# Reading a nanobody's interface with a bacterial P-II protein

The target was a bacterial nitrogen regulator of the P-II family, and the binder was a nanobody of 126 residues. All structures and effects on binding described here came from a structure prediction model, so they are presumably sensible guesses rather than measurements.

Target sequence: MPLTQRKLVTIIAESALESLLVRDLKRLGVSGYTVADVRGEGARGKRKGDWDQNRTICLTSICQSPLAHAILDHLAATYFEDYAIVAYLSDVDVHRANKF

Starting nanobody: EVQLVESGGGLVQAGDSLRLSCTASGRTSSIKYMAWFRQAPGKEREFVSVIYLKYGATDYADSVRGRFSISADSAKNTVYLQMNSLKPEDTAVYYCAVSLSKVYRRITNPEGVTHWGQGTQVTVSS

Folding the sequences together gives this model.
């Protein structure tokens, strides 16, 4: 079975943004997403607030390239100025590409 | 108001290539995606290809992937569908489509399309 290339959208943000990010992704048309609790430290130090008391999420979605680019465009317009948020695309090869 | 005008259809032999174009006019500043659909005799309209205009990111129905290529010229508000290795099964009326919704699944589903072109006939003979 041949592999099909898709984009993996990865968003790292504070957990308080989860419901807003999920709503935005659904409105833009993702077929699914995954949320993981994560910890990390960036160039500015810990994510907002005390790192022991704040939770950071990693929200991911595998989707078609046009949608992946539209998601990043939306995130840049909506969140990047006011929030510490990281988003990026990766290329992935998947089986059963019609599921994404 | 958005108007879409397709051109480039015709009668060709199996294995030939054909290039369709679609020019958008009117209130085009809100258009993020443009797509091609097709409708064969006796069948429903089906998705063929889509492009996100800002970055040129594309996707295709499995039946045309590797044979068809969508591209855009943003300066002319025009999208193209290059159709290579045409088969009799590709015979259809091809429609240019936009949706004013920013929801991606709206533009890949005929029911989510807000504006259609008039269509251009492509006939591929064996």
């Amino acid at each position: 079975m041949p592999l099909t290339q898709r984009k993996l959208v990865t968003i790292i943000a504070e957990s308080a943004l989860e419901s807003l990010l999920v709503r935005d992704l659904k409105r833009l048309g993702v077929s699914g997403y995954t949320v993981a609790d994560v910890r990390g430290e960036g160039a500015r130090g810990k994510r907002k607030g005390d790192w022991d008391q704040n939770r950071t999420i990693c929200l991911t979605s595998i989707c078609q390239s046009p949608l992946a680019h539209a998601i990043l465009d939306h995130l840049a317009a909506t969140y990047f100025e006011d929030y510490a948020i990281v988003a990026y695309l990766s290329d992935v090869d998947v089986h059963r590409a019609n599921k994404f | 108001e958005v108007q879409l005008v397709e051109s480039g259809g015709g009668l060709v032999q199996a294995g030939d290539s054909l290039r369709l174009s679609c020019t958008a006019s009117g209130r085009t500043s809100s258009i993020k995606y443009m797509a091609w659909f097709r409708q064969a005799p006796g069948k429903e309209r089906e998705f063929v290809s889509v492009i996100y205009l800002k970055y040129g990111a594309t996707d295709y129905a499995d039946s045309v992937r590797g044979r068809f290529s969508i591209s855009a010229d943003s300066a002319k508000n025009t999208v193209y569908l290059q159709m290579n290795s045409l088969k009799p099964e590709d015979t259809a009326v091809y429609y240019c489509a936009v949706s004013l919704s920013k929801v991606y699944r709206r533009i890949t589903n005929p029911e989510g399309v807000t504006h259609w072109g008039q269509g251009t006939q492509v006939t591929v003979s064996s």

The starting design sat against the target helix bearing Ser65, Pro66, Leu67, His69, Ala70 and Asp73. Nanobody Tyr33, in CDR1, rested on target Pro66. In CDR2, Tyr52 lay across target Pro66, His69 and Ala70 and hydrogen-bonded to target Asp73, which also formed a salt bridge with nanobody Lys54. The nanobody's Tyr55, Ala57 and Asp59 extended this patch.

From CDR3, Tyr104 fitted against target Gln64, Pro66 and Leu67, while its backbone hydrogen-bonded to that of target Leu28. Its neighbors Val103 and Arg105 met target Arg27 and Ser31, respectively. Each candidate below added nanobody mutations to the best design so far.

## The CDR2 and CDR3 contacts

The first candidate combined Thr58Trp in CDR2 with Tyr104Asn in CDR3, and it ranked lower than the start. Thr58 had only grazed target Ser65 and Pro66, whereas Tyr104 had offered target Pro66 and Leu67 a broad ring that asparagine could not match. The variant could not be placed reliably on the target, so its new contacts were unknown, and either mutation might have been responsible.

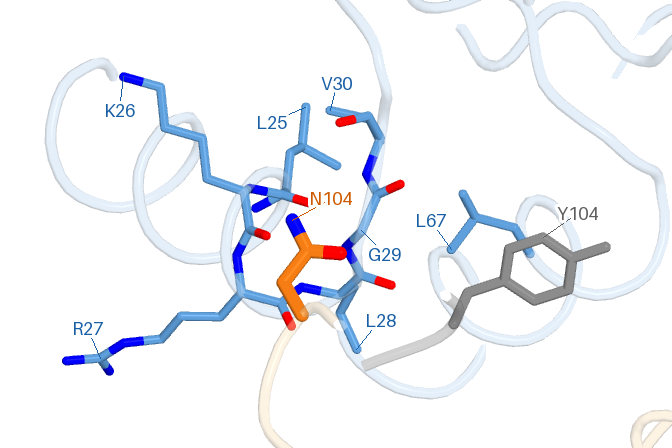
Tyr104Asn is overlaid on the earlier pose near target Leu28 and Leu67, with the old side chain gray, the new one orange and target residues blue. Each close-up shows one of several predicted models, with close polar atoms joined by dashes; the description keeps to bonds found in a majority of the models.

Arg105Asn with Pro110Met, both in CDR3, gave a predicted loss. Arg105 had hydrogen-bonded to target Ser31, while Pro110 had no lasting contact. No dependable binding arrangement emerged. Proline restricts the backbone, so replacing it could have altered the loop from outside the interface, but the pair did not isolate that effect.

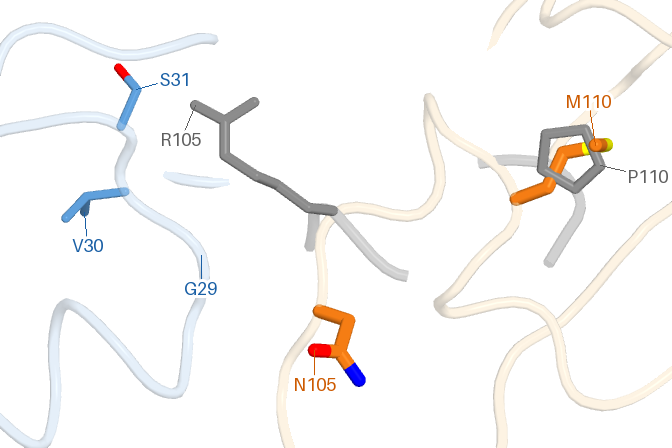
Arg105Asn and Pro110Met are laid onto the earlier pose, with target Gly29, Val30 and Ser31.

Lys54Arg, alone in CDR2, was computed to be unfavorable. Lysine had lain against target Asp73 and paired with its charge, and with arginine the complex became uncertain. Since both residues are positive, the site presumably depended on shape and reach as well as charge.

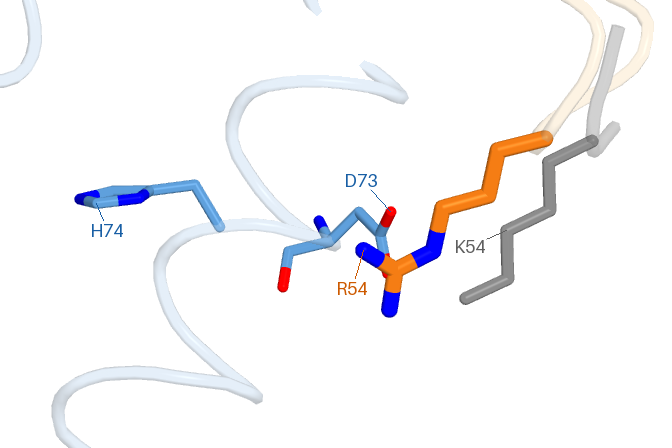
Lys54Arg is shown on the earlier pose beside target Asp73 and His74.

When Lys54Arg was paired with Val50Lys, also in CDR2, the predicted effect was again negative. Val50 had made slight contact with target Pro66, a nonpolar neighbor with little to offer a charged lysine. The variant had no trustworthy placement, and because Lys54Arg had ranked lower by itself, any added cost of Val50Lys remained unknown.

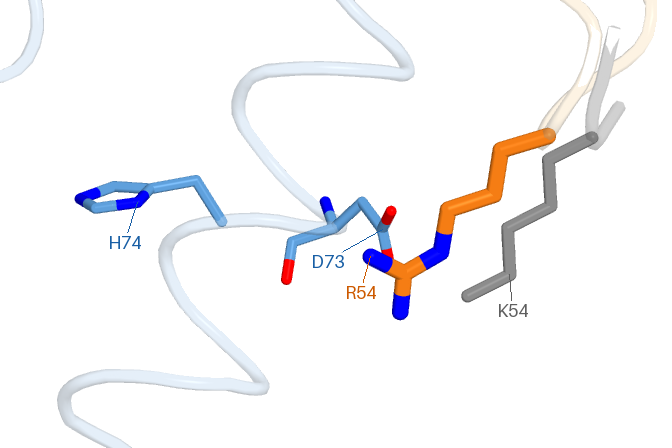
Lys54Arg from this pair is superimposed on the earlier pose near target Asp73 and His74.

The modelled interaction got weaker with Asp59Glu in CDR2 and Arg105Asn in CDR3. Asp59 had nestled against target Gln64 and Pro66, and Arg105 against target Ser31. Glutamate kept the charge but added a carbon, perhaps too much length for that spot. Without a credible structure, this was only an inference.

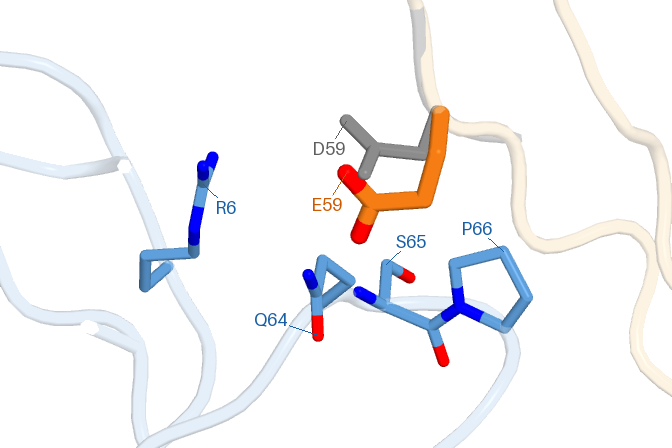
Asp59Glu is laid onto the earlier pose among target Arg6, Gln64, Ser65 and Pro66.

Tyr104Gly, a single CDR3 mutation, ranked lower. Glycine could in principle have kept the backbone hydrogen bond to target Leu28, but it had no side chain to cover target Gln64, Pro66 and Leu67. The nanobody's position became unclear, suggesting that the ring, or the restraint of a residue less flexible than glycine, mattered.

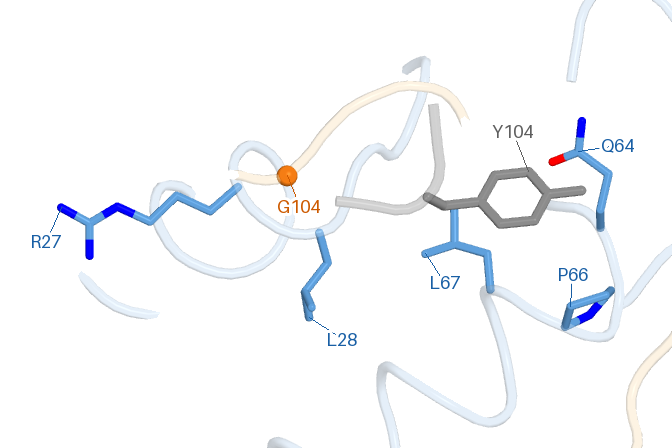
Tyr104Gly appears on the earlier pose with target Leu28, Gln64, Pro66 and Leu67.

Tyr52Ile in CDR2 with Arg105His in CDR3 was computed to be about neutral. The nanobody, however, sat differently. Ile52 met target Ala16 and Tyr83 instead of the Pro66 helix, and His105 met target Arg47 instead of Ser31. A similar rank thus did not mean that these residues could fill the old roles. The starting design remained the best so far.

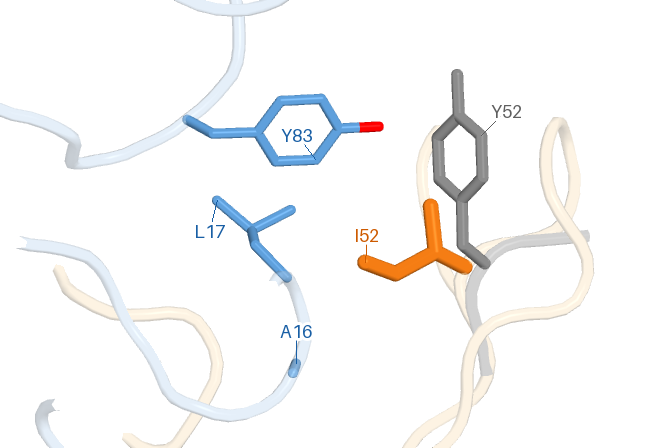
Tyr52Ile is shown with the old binder laid onto the new pose, near target Ala16, Leu17 and Tyr83.

## Around target Pro66 and Gln64

Thr58Ala, in CDR2, produced a large predicted gain and was carried forward. Threonine and alanine both merely brushed target Ser65 and Pro66, so direct contacts did not explain the result. Removing a branched side chain might have let CDR2 settle differently, though that was conjecture.

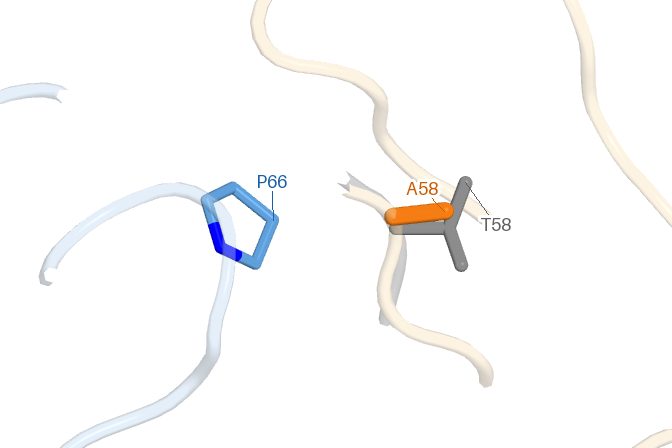
Thr58Ala is shown next to target Pro66.

On that background, Tyr33Glu in CDR1 with Arg105Tyr in CDR3 ranked far lower. Tyr33 had covered target Pro66, while Arg105 by now only skimmed target Gly29 and Ser31. No reliable complex was obtained. Aromatic rings pair well with proline, so a carboxylate at position 33 was a plausible cause, although it was not tested alone.

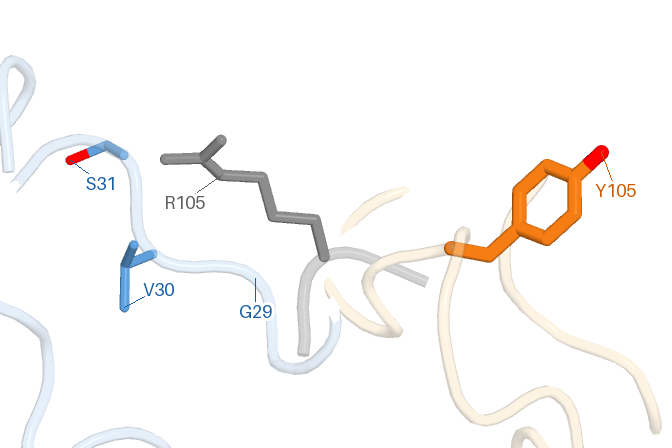
Arg105Tyr is overlaid on the earlier pose beside target Gly29, Val30 and Ser31.

Tyr33Val in CDR1 and Asp59Tyr in CDR2 together brought a large predicted loss. Both original residues had leaned on target Pro66, and Asp59 also on target Gln64. Shrinking one while enlarging the other may have spoiled the fit around the proline, but the variant's placement was too uncertain to show it.

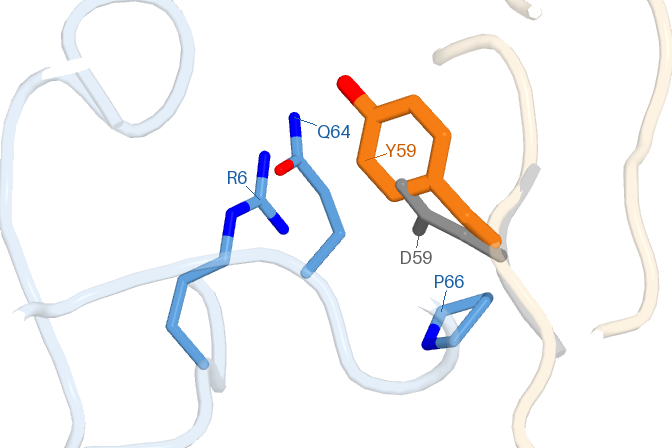
Asp59Tyr is laid onto the earlier pose near target Arg6, Gln64 and Pro66.

With Arg105Asn and Thr108Leu, both in CDR3, the modelled interaction got stronger, and both joined Ala58 in the best design so far. Position 105 gave up its faint contact with target Gly29 and Ser31, while position 108, previously without a steady partner, just reached target Gln64. Elsewhere, nanobody Tyr55 lost a hydrogen bond to target Asp73. These changes offered no clear reason for the gain. Arg105Asn had appeared in two lower-ranked pairs, which showed the risk of judging a mutation by its company.

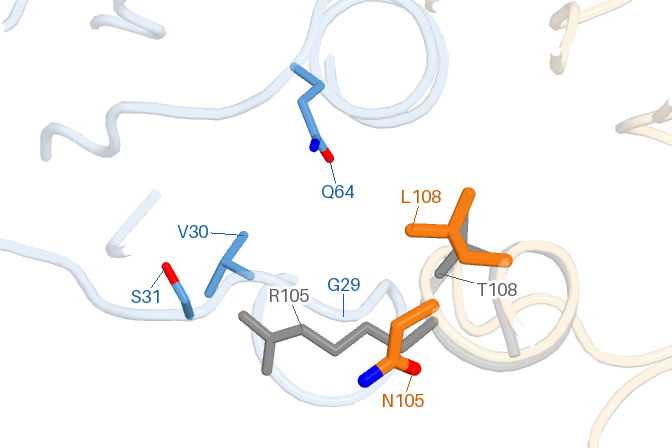
Arg105Asn and Thr108Leu are shown with target Gly29, Val30, Ser31 and Gln64.

Ala57His in CDR2 with Tyr104Leu in CDR3 was computed to be strongly unfavorable. Ala57 had sat close to target Ser65 and His69, where histidine may have lacked room. Tyr104 had by now added a hydrogen bond to target Gln64, and leucine offered neither its flat ring nor its hydroxyl. As with every earlier replacement of Tyr104, the nanobody could not be positioned with confidence.

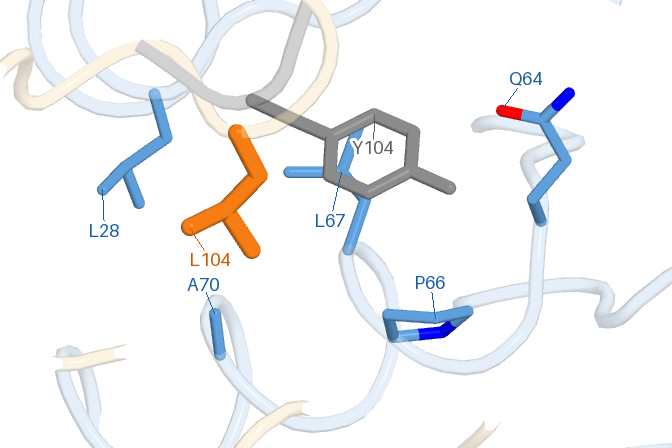
Tyr104Leu is superimposed on the earlier pose among target Leu28, Gln64, Pro66 and Leu67.

## The helix face and the edge near target Gly29

The predicted effect of Tyr33Asp in CDR1 with Tyr52Arg in CDR2 was strongly negative. Both rings had lain against target Pro66, and Tyr52 had also spanned target His69 and Ala70 and hydrogen-bonded to target Asp73. Arginine might have seemed a natural partner for that aspartate, yet no convincing arrangement appeared. Charged side chains probably made poor covers for the nonpolar part of the helix.

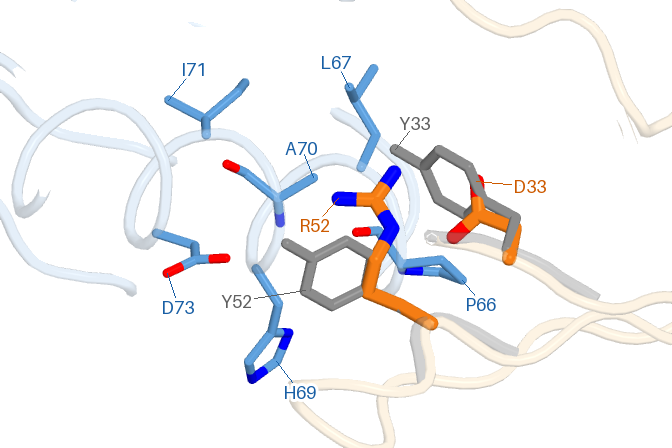
Tyr52Arg and Tyr33Asp are laid onto the earlier pose along target Pro66, His69, Ala70 and Asp73.

Ala58Thr in CDR2 with Val103Ala in CDR3 left the ranking essentially unchanged, and neither was kept. Position 58 still grazed target Ser65 and Pro66, and position 103 still grazed target Arg27, Leu28 and Gly29. Restoring threonine might have been expected to erase the earlier large gain. Either Val103Ala compensated, or the benefit of Ala58 depended on the surrounding sequence; the contacts did not settle it.

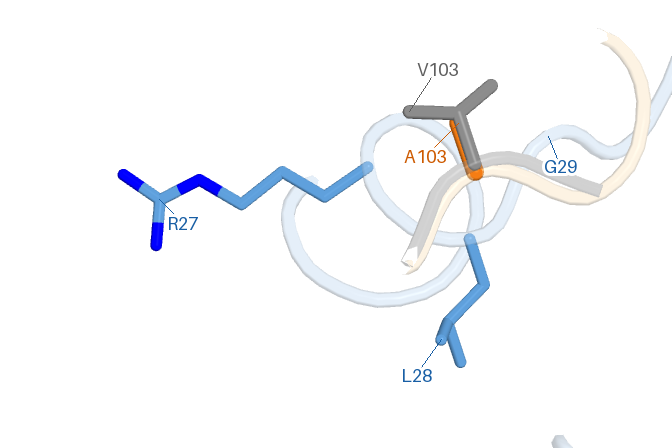
Val103Ala is shown beside target Arg27, Leu28 and Gly29.

Tyr33Phe in CDR1 with Val103Asn in CDR3 was computed to be favorable, and both were carried forward. Phe33 kept the contact with target Pro66 and added target Ala70, nonpolar partners suited to a ring without a hydroxyl. Asn103 stayed in light contact with target Arg27 through Gly29 and also brushed target Lys26. Nearby, nanobody Asn105 gained a hydrogen bond to the backbone of target Gly29. Either mutation, or both, could have supplied the gain.

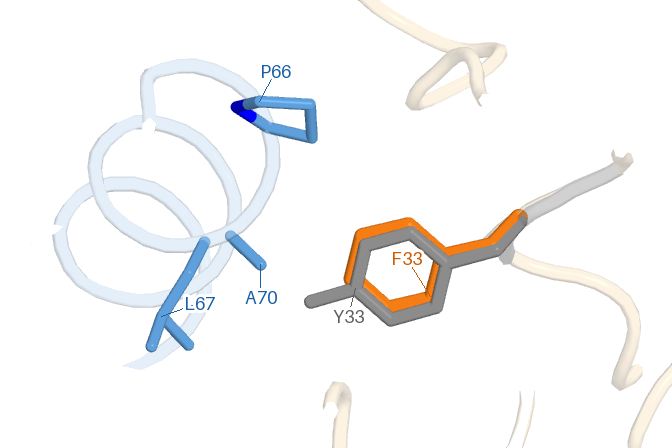
Tyr33Phe is shown with target Pro66, Leu67 and Ala70.

Phe33Trp, in CDR1, ranked about level and was not adopted. Tryptophan covered target Pro66 and Ala70 as phenylalanine had, and it added a hydrogen bond to the proline's backbone. The site evidently had room for a larger ring, but the extra bond brought no clear predicted benefit.

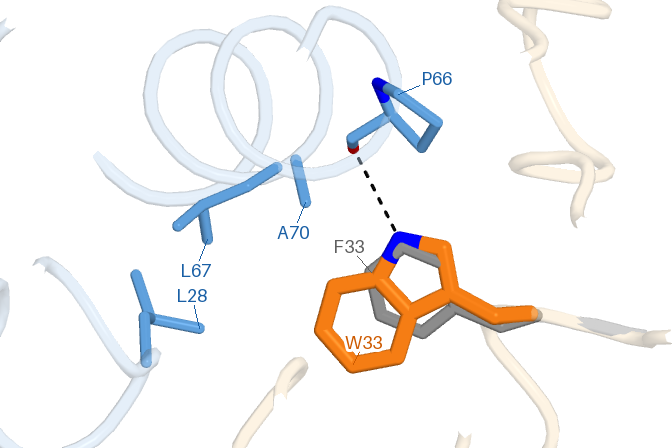
Phe33Trp is shown among target Leu28, Pro66, Leu67 and Ala70.

## The interface as a whole

The best design overall carried Tyr33Phe, Thr58Ala, Val103Asn, Arg105Asn and Thr108Leu. It ranked far higher than the start, and its interface was predicted with confidence.

Final nanobody: EVQLVESGGGLVQAGDSLRLSCTASGRTSSIKFMAWFRQAPGKEREFVSVIYLKYGAADYADSVRGRFSISADSAKNTVYLQMNSLKPEDTAVYYCAVSLSKNYNRILNPEGVTHWGQGTQVTVSS

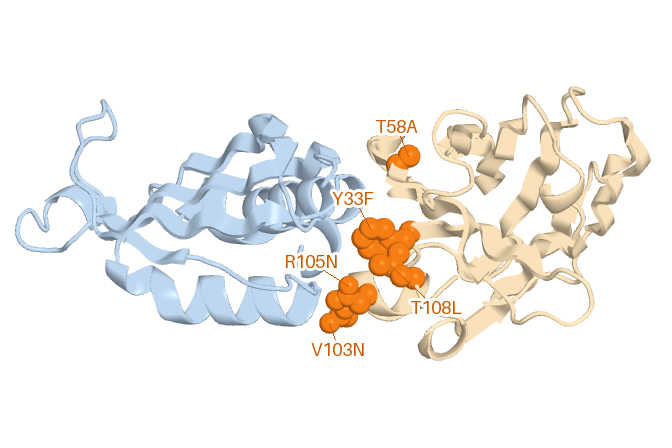
The final complex is shown with the target pale blue, the nanobody pale orange and the side chains that differ from the start as orange spheres.

The predictions favored aromatic rings around target Pro66: phenylalanine or tryptophan at nanobody position 33, Tyr52 along the helix, and Tyr104 linking target Leu28 to Gln64 and Leu67. They also favored polar partners for target Asp73, which in the final model formed a salt bridge with nanobody Lys54 and hydrogen bonds with nanobody Tyr52 and Tyr55. The nanobody's compact Ala57 and its Asp59, hydrogen-bonded to target Gln64, completed the patch.

Most of the retained mutations lay at the rim, where the predictions favored nanobody Ala58 and, within combinations, Asn103, Asn105 and Leu108. They disfavored arginine at position 54 and removing the ring at 104. On the less direct evidence of paired mutations, they also disfavored acidic or small residues at 33, arginine at 52, and larger side chains at 57 and 59.